# A nanobody on the helical face of an iron-only hydrogenase system regulator

The surface this nanobody covers on its target, an iron-only hydrogenase system regulator from Bacteroidota, consists of a helix rich in charged and polar side chains and the strands beside it. All three binding loops, CDR1 to CDR3, meet this surface, as does part of the framework.

Target sequence: MDQLVILGLMVKEKEKHAARLQRIFTKYGCSIKTRLGLNELDIPEAGEAGLIILELMGDIEECGRLENELHSIDGITVRKMTF

Starting nanobody: QVQLQESGGGLVQPGGSLRLSCAASGSIANAYLLGWYRQPPGKQREWVATISSSGTLEYADSVKGRFAISRDNAKNTVYLQMNDLKPEDTAVYYCNANFRTSNSWGQGTQVTVSS

This is the structural model for those sequences.
Amino acid sequence: MDQLVILGLMVKEKEKHAARLQRIFTKYGCSIKTRLGLNELDIPEAGEAGLIILELMGDIEECGRLENELHSIDGITVRKMTF
Amino acid sequence: QVQLQESGGGLVQPGGSLRLSCAASGSIANAYLLGWYRQPPGKQREWVATISSSGTLEYADSVKGRFAISRDNAKNTVYLQMNDLKPEDTAVYYCNANFRTSNSWGQGTQVTVSS
């Protein structure tokens, strides 16, 4: 990958999705250079909401598969930033 | 951002066939991934098939040999040919086009397989 790709994940009900998210992160571990978890408890409609930031690396098609699998989870908003 | 619209869903008996179409509002030639996903009743969306930028076709194990994904760049359209349909194929089917700077999803088309 010859450019920087960042995914932002806003996760409603973070505890509900934790196991599935960890399985996905493990499955695509070679595509994830950096993972940062941030708690944002000030989102009124989301309850125990959290923000996860992923810095991606490696094959862009695998990164796209990771992104699409995350998009498939109800309660998670995915945004992509590319440089 | 490219807009996607699925069509071709409907009611079909087990063993039957359907062809889904996904019309794009712009070029799909530059997509890194083109694909079909589905959401069965009461379940999360799951992957069905993709075309990579190199033209490699990949399928979920549950549909291999029965489904075929294809594209027509001149018409900006992605297809899913579904043969030998089974009740477990019942779902809303979504088209996806993943680009460098954006990721487009359609609104979905219902496929119901019922005896």

The structures and the effects of all substitutions are inferred from a computational model, not measured. Numbering is sequential along each chain rather than by an antibody scheme. Every substitution is in the binder, and each design is made from and compared with the running best, initially the starting nanobody.

## CDR3 between strand and helix

The first design combines R100E and T101D. Binder Arg100 hydrogen-bonds to and rests against target Gln3, while Thr101 only grazes target Lys80 and Thr82. Predicted binding is essentially unchanged, and neither substitution is kept. The new residues repeat the old contacts, suggesting that the neutral Gln3 needs no positively charged partner.

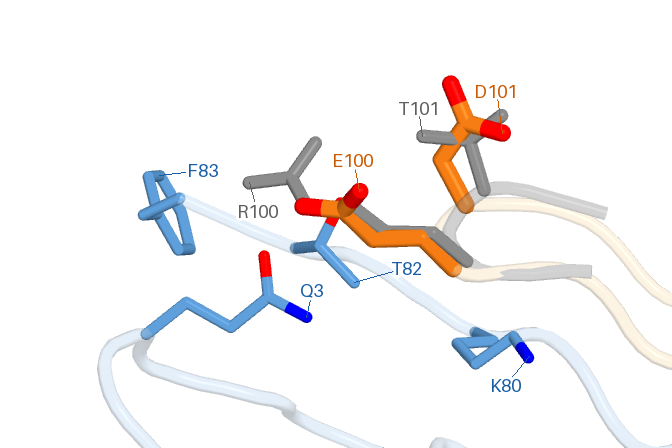
R100E and T101D near target Gln3, Lys80 and Thr82, with old side chains gray, new ones orange and target residues blue. The close-ups each come from a single predicted structure, whose polar contacts are dashed; a bond that most other predictions lack is treated as absent in the text.

N96D and N98S replace binder Asn96, which hydrogen-bonds to target Asn68, and Asn98, which bonds to target Glu67, Asn68 and Lys80. The calculation strongly disfavors the pair and finds no reliable binding arrangement. Either loss could matter, since aspartate lacks the amide's hydrogen-bond donor and serine has less reach.

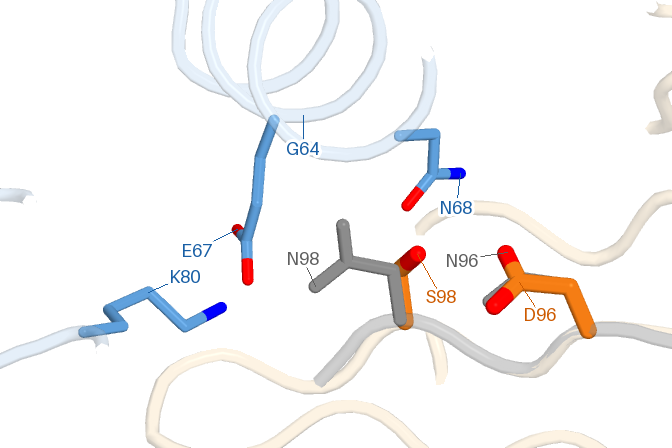
N96D and N98S overlaid on the earlier pose, beside target Glu67, Asn68 and Lys80.

## Along the helix and its margins

Binder Leu33 lies against target Gly64 and Arg65, and binder Glu58 forms a salt bridge with that arginine. With L33V and E58Y, predicted binding is much weaker, and the nanobody's placement becomes uncertain. Plausibly valine is too short to cover the helix, or the uncharged tyrosine cannot replace the salt bridge.

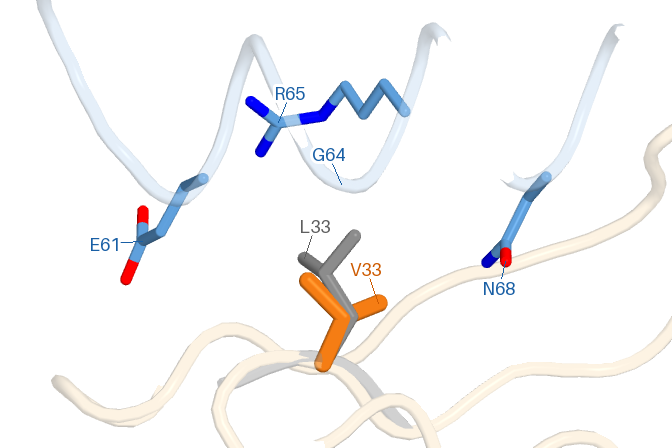
L33V overlaid on the earlier pose, near target Gly64 and Arg65.

T101V and N103S alter binder Thr101, at the fringe of target Lys80 and Thr82, and Asn103, which hydrogen-bonds to target Glu67, Asn68 and His71. The predicted effect is strongly negative. No dependable complex emerges, perhaps because serine cannot span the asparagine's partners, although the valine may contribute.

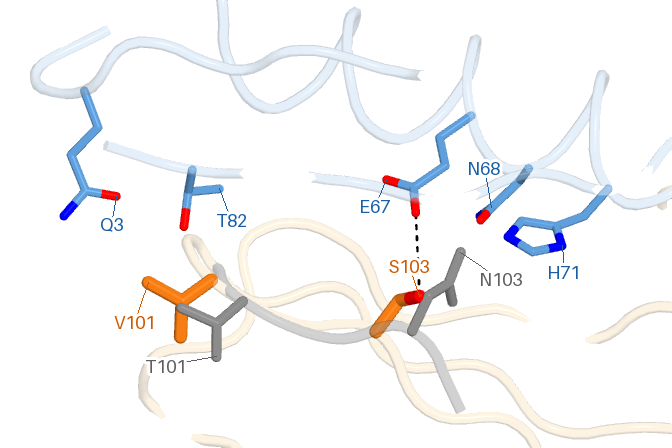
T101V and N103S with target Glu67, Asn68, His71 and Thr82.

E58N changes the binder's salt-bridge partner for target Arg65, while S102D changes a serine that brushes target Lys80. Together they are expected to hurt greatly, leaving the binding mode unresolved. Loss of the charge opposite Arg65 is one possible cause, and poor tolerance of aspartate in CDR3 is another.

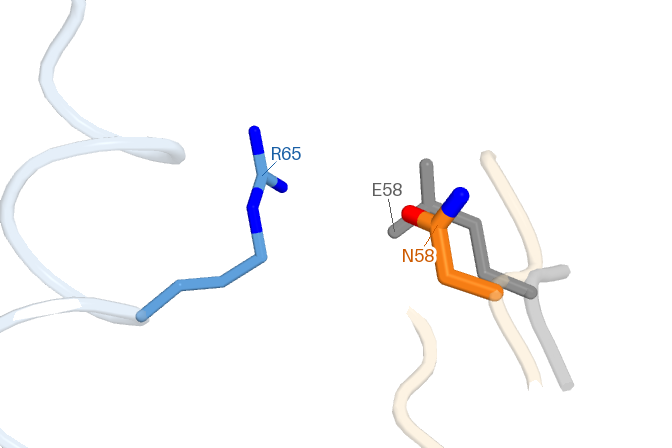
E58N opposite target Arg65.

N96L and R100F put hydrophobic groups in place of binder residues that hydrogen-bond to target Asn68 and Gln3, respectively. The predicted effect is about neutral, and the running best stands. The nanobody, however, sits differently: Leu96 meets target Gln22, while Phe100 lies among target Val11, Lys14, Leu38, Asn39, Gly50, Leu51 and Ile52, with a backbone hydrogen bond to Arg35. The result therefore says little about either substitution at the original site.

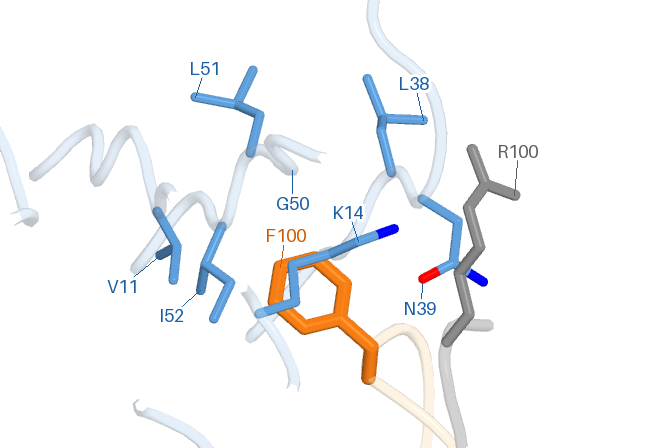
R100F with the old binder overlaid on the new pose, near target Val11, Leu38, Leu51 and Ile52.

## CDR1 and the turn of CDR3

In CDR1, Tyr32 rests on target Ile60, and Leu33 on target Gly64 and Arg65. Substituting both, as Y32S and L33R, makes predicted binding far weaker, with no well-defined complex. Serine offers little packing surface, and the new arginine may be repelled by target Arg65.

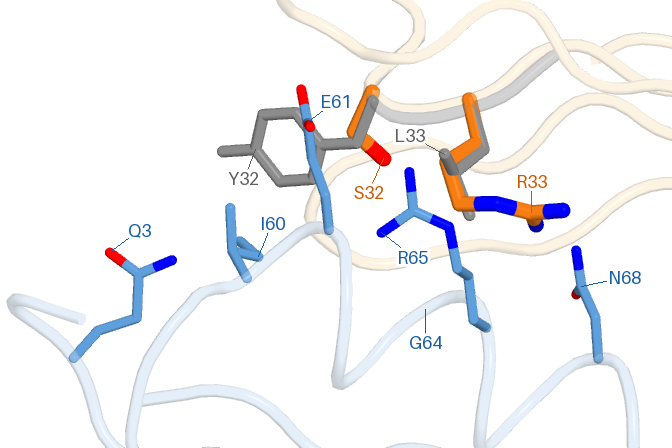
Y32S and L33R overlaid on the earlier pose, near target Ile60, Gly64 and Arg65.

T101G and S102R affect binder residues that only skim target Lys80 and, for Thr101, Thr82. This design is heavily disfavored by the calculation and cannot be placed with confidence. Such faint contacts do not explain the result, though a looser loop or a positive charge near Lys80 might.

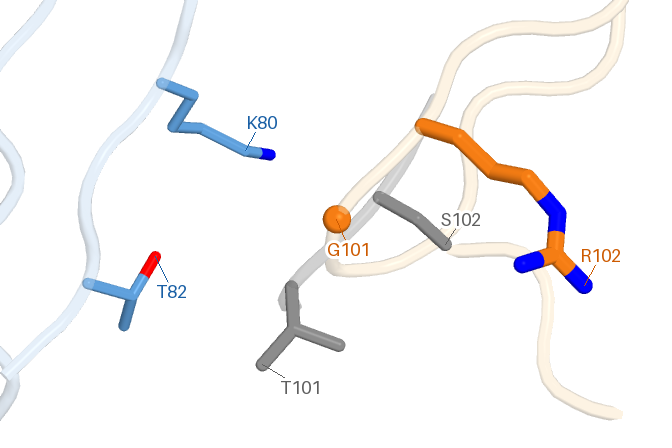
T101G and S102R beside target Lys80 and Thr82.

Y32W enlarges the binder's ring over target Ile60, and L33N makes the side chain over target Gly64 and Arg65 polar. Predicted binding is weaker. Trp32 reaches target Val5, Ile60, Cys63 and Gly64, Asn33 bonds to the backbone of target Glu61, and CDR2 gains bonds to that glutamate. Yet Asn33 keeps Gly64 without Arg65, and binder Arg45 leaves target Ser72, so the lost packing may outweigh the gains.

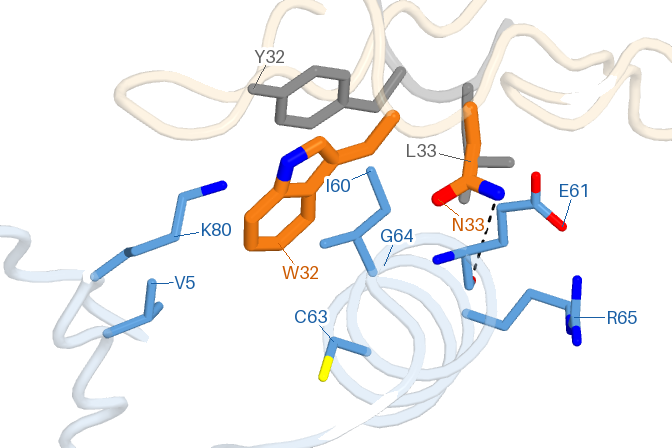
Y32W and L33N with target Val5, Ile60, Glu61, Gly64 and Arg65.

R100I replaces the binder arginine bonded to target Gln3, and T101D the threonine at the edge of target Lys80 and Thr82. The predicted effect is positive, and this design becomes the running best. Ile100 gives up the bond to Gln3 but nestles against target Gln3 and Ile60 and makes a backbone hydrogen bond to Lys80, while Asp101 stays peripheral. Because T101D brings no gain alongside Glu100, isoleucine is the likely source, perhaps through nonpolar packing.

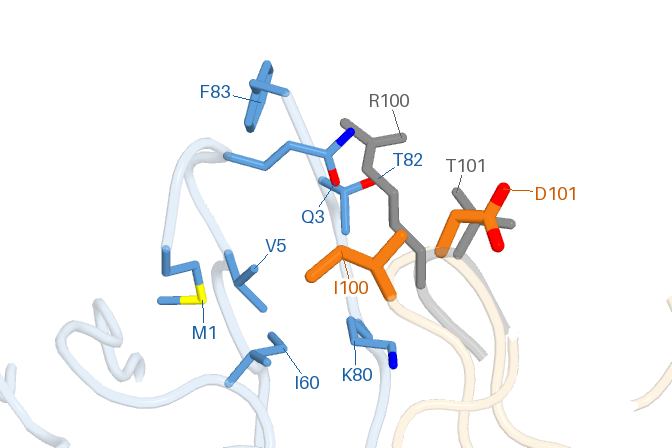
R100I and T101D with target Gln3, Ile60, Lys80 and Thr82.

Y32T and S102G shrink binder Tyr32, on target Ile60, and Ser102, which now has a backbone hydrogen bond to target Lys80. Predicted binding is stronger, and both are carried forward. Thr32 touches target Ile60 and Glu61, and Gly102 retains the backbone bond. Binder Ser52 gains contact with target Glu61, and Ile100 adds target Met1 and a backbone bond to Thr82, although binder Asn98 loses its bond to Lys80. Smaller side chains may let the loops settle closer, but neither substitution can be credited alone.

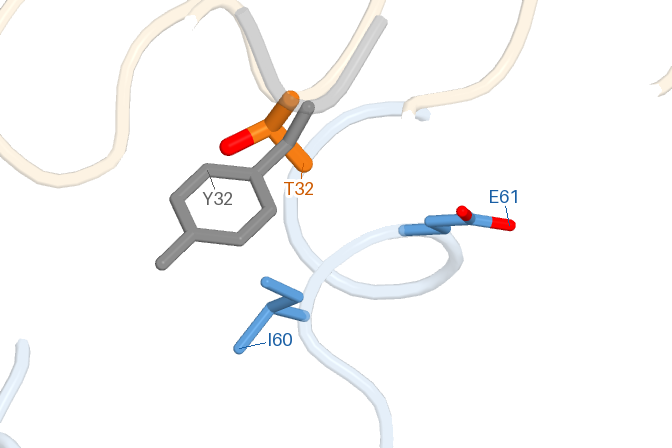
Y32T beside target Ile60 and Glu61.

## CDR2 and the neighboring loops

Binder Ser54 now makes a backbone hydrogen bond to target Glu61, while Asn98 bonds to target Glu67 and Asn68. S54D with N98G is expected to hurt severely, and the model settles on no trustworthy arrangement. Aspartate may repel Glu61, and glycine removes the amide that engages the helix.

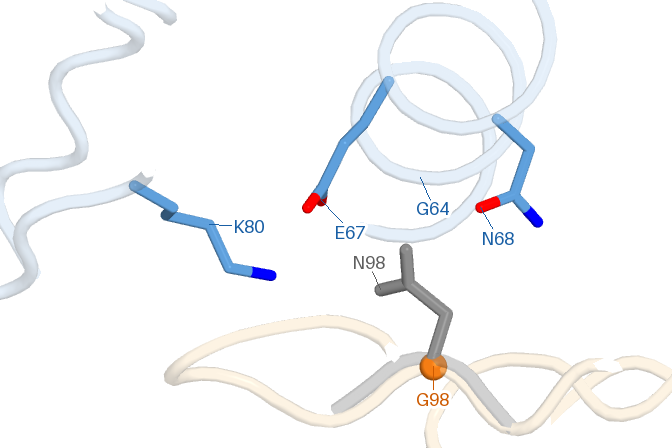
N98G overlaid on the earlier pose, near target Glu67 and Asn68.

T32V exchanges a hydroxyl for a methyl against target Ile60 and Glu61, and S53G trims a binder serine bonded to Glu61 through both side chain and backbone. The calculation favors this design, making it the running best. Val32 keeps the packing and Gly53 the backbone bond, while binder Ser54 gains a hydrogen bond to target Glu61 and Leu33 loses contact with it. Valine may suit the nonpolar Ile60, or glycine may help CDR2 fit around the glutamate.

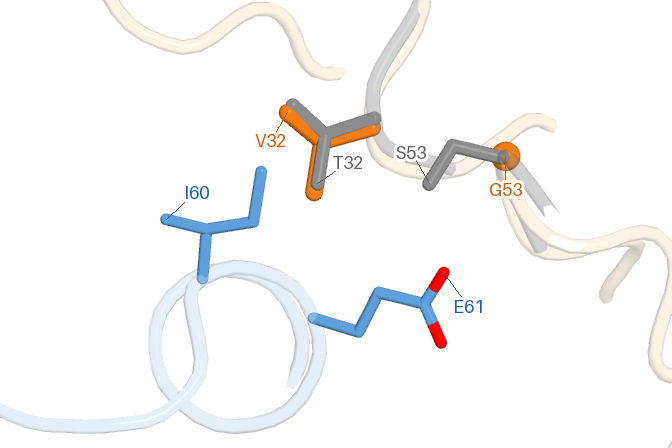
T32V and S53G with target Ile60 and Glu61.

E58W and F99L replace the binder glutamate paired with target Arg65 and a phenylalanine with a backbone bond to target Lys80. Predicted binding is much weaker, with no convincing placement. Tryptophan cannot form the salt bridge, and although leucine could keep a backbone bond, the lost ring may help shape CDR3.

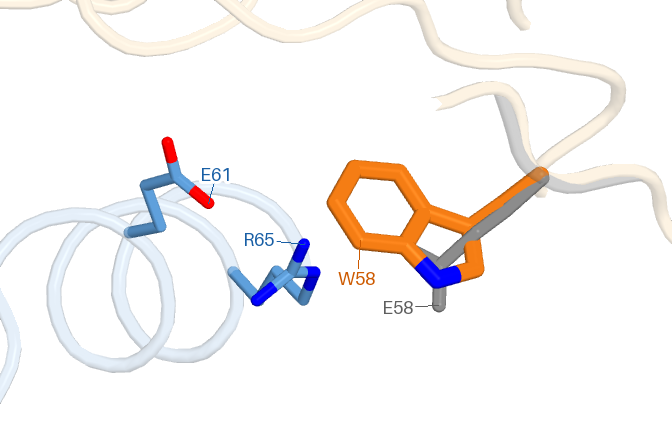
E58W overlaid on the earlier pose, near target Glu61 and Arg65.

S54Y and G102F introduce rings at binder Ser54, hydrogen-bonded to target Glu61, and Gly102, with its backbone bond to target Lys80. The predicted effect is sharply negative. The complex becomes ill-defined, possibly because one or both turns lack room for an aromatic group.

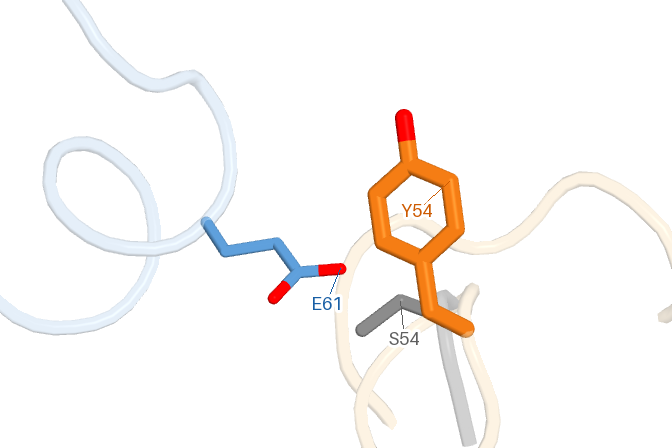
S54Y overlaid on the earlier pose, beside target Glu61.

L33R changes the binder leucine covering target Gly64 and Arg65, and G102Y the glycine bonded to target Lys80. The pair is strongly disfavored by the calculation, which yields no secure orientation. As before, Arg33 may conflict with target Arg65, though crowding at position 102 fits equally well.

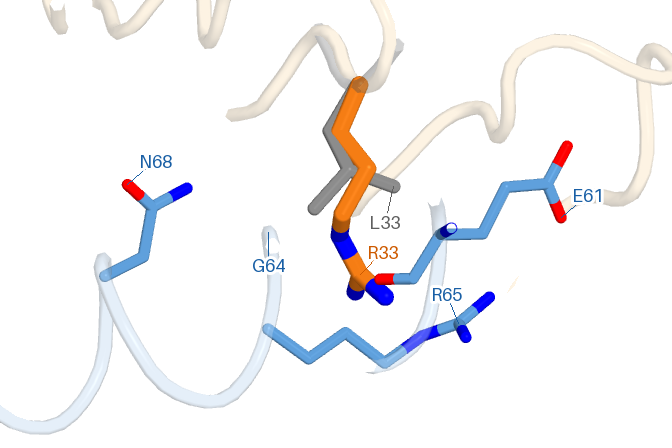
L33R overlaid on the earlier pose, near target Gly64 and Arg65.

## The base of CDR3 on the helix

E58D shortens the binder acid facing target Arg65, and N103H replaces the amide bonded to target Glu67, Asn68 and His71. Predicted binding is far weaker. Asp58 preserves the salt bridge, and His103 bonds to target Asn68 and His71 but loses Glu67. Binder Tyr37 and Trp105 no longer pack against target Asn68, nor Arg45 against target Ser72, suggesting that the framework is displaced.

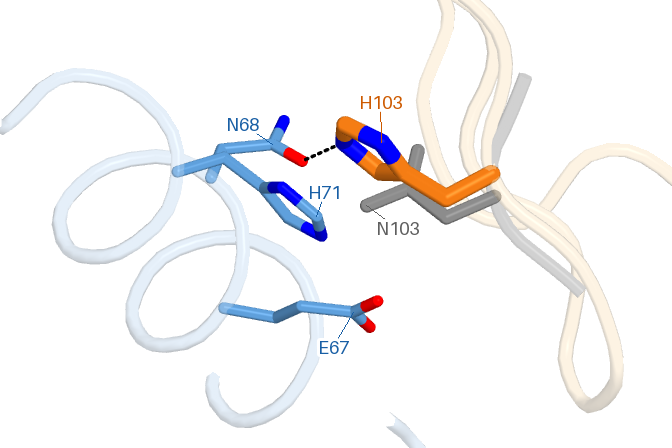
N103H with target Glu67, Asn68 and His71.

S52G removes a binder hydroxyl bonded to target Glu61, while N103V removes the amide shared by target Glu67, Asn68 and His71. These substitutions are expected to hurt considerably. Gly52 scarcely reaches Glu61, and Val103 touches Glu67 and His71 without hydrogen bonds. Binder Leu33 regains target Glu61, but Tyr37 loses packing with target Asn68, and Ile100 loses its contacts with target Gln3 and Thr82. Polar groups left without partners are a likely cost.

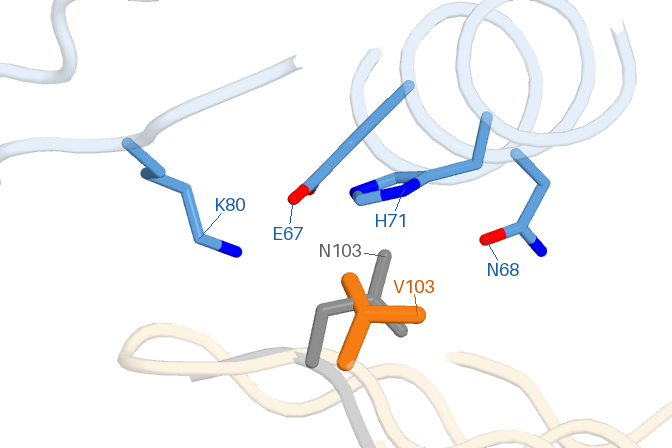
N103V with target Glu67, Asn68, His71 and Lys80.

L33P and N103Q alter the binder leucine on target Gly64 and Arg65 and the asparagine bonded to target Glu67, Asn68 and His71. The predicted effect is large and negative, and no credible complex forms in the model. Proline may distort CDR1, or glutamine may carry its amide too far.

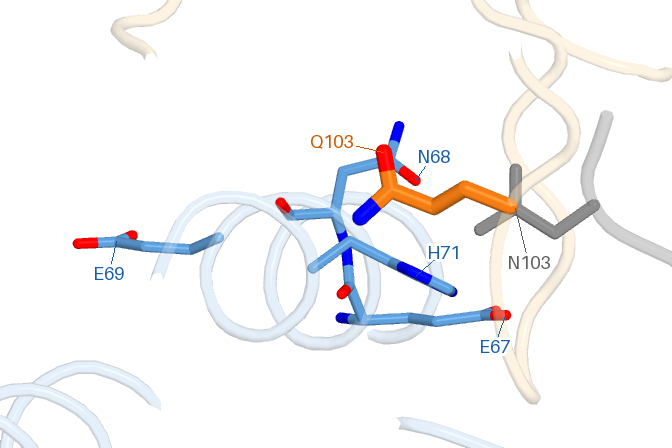
N103Q overlaid on the earlier pose, near target Glu67, Asn68 and His71.

## The whole interface

The best design overall carries Y32V, S53G, R100I, T101D and S102G. Its predicted binding is much stronger than that of the starting nanobody, and its interface is modelled with confidence.

Final nanobody: QVQLQESGGGLVQPGGSLRLSCAASGSIANAVLLGWYRQPPGKQREWVATISGSGTLEYADSVKGRFAISRDNAKNTVYLQMNDLKPEDTAVYYCNANFIDGNSWGQGTQVTVSS

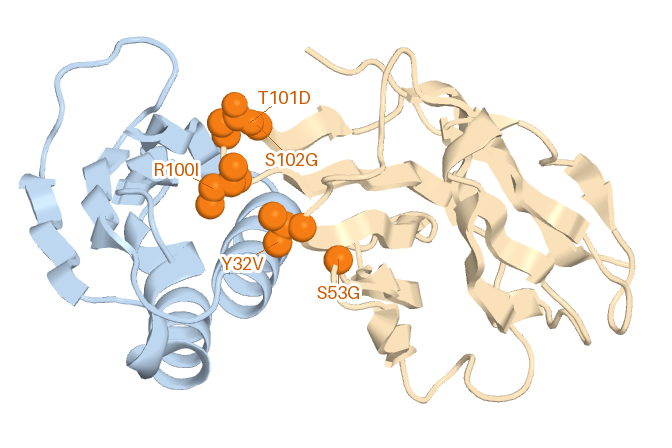
The final complex, with the target pale blue, the binder pale orange and side chains that differ from the start as orange spheres.

Along the helix, the predictions favor closely matched polar partners. Binder Asn96, Asn98 and Asn103 together engage target Glu67, Asn68 and His71, supported by framework Tyr37 and Trp105. Binder Glu58 pairs with target Arg65, and Leu33 covers target Gly64 and Arg65. Every design that changes position 33, 58, 98 or 103 is disfavored, though always with a second substitution present.

Around this core, the predictions favor compact side chains: valine at 32 against target Ile60, Ser52, Gly53 and Ser54 around target Glu61, isoleucine at 100 against target Gln3 and Val5, and glycine at 102 within a loop that makes backbone bonds to target Lys80 and Thr82. They argue against bulky or charged groups at binder positions 54 and 102, a positive charge facing target Arg65, and resizing or removing the amides at 98 and 103.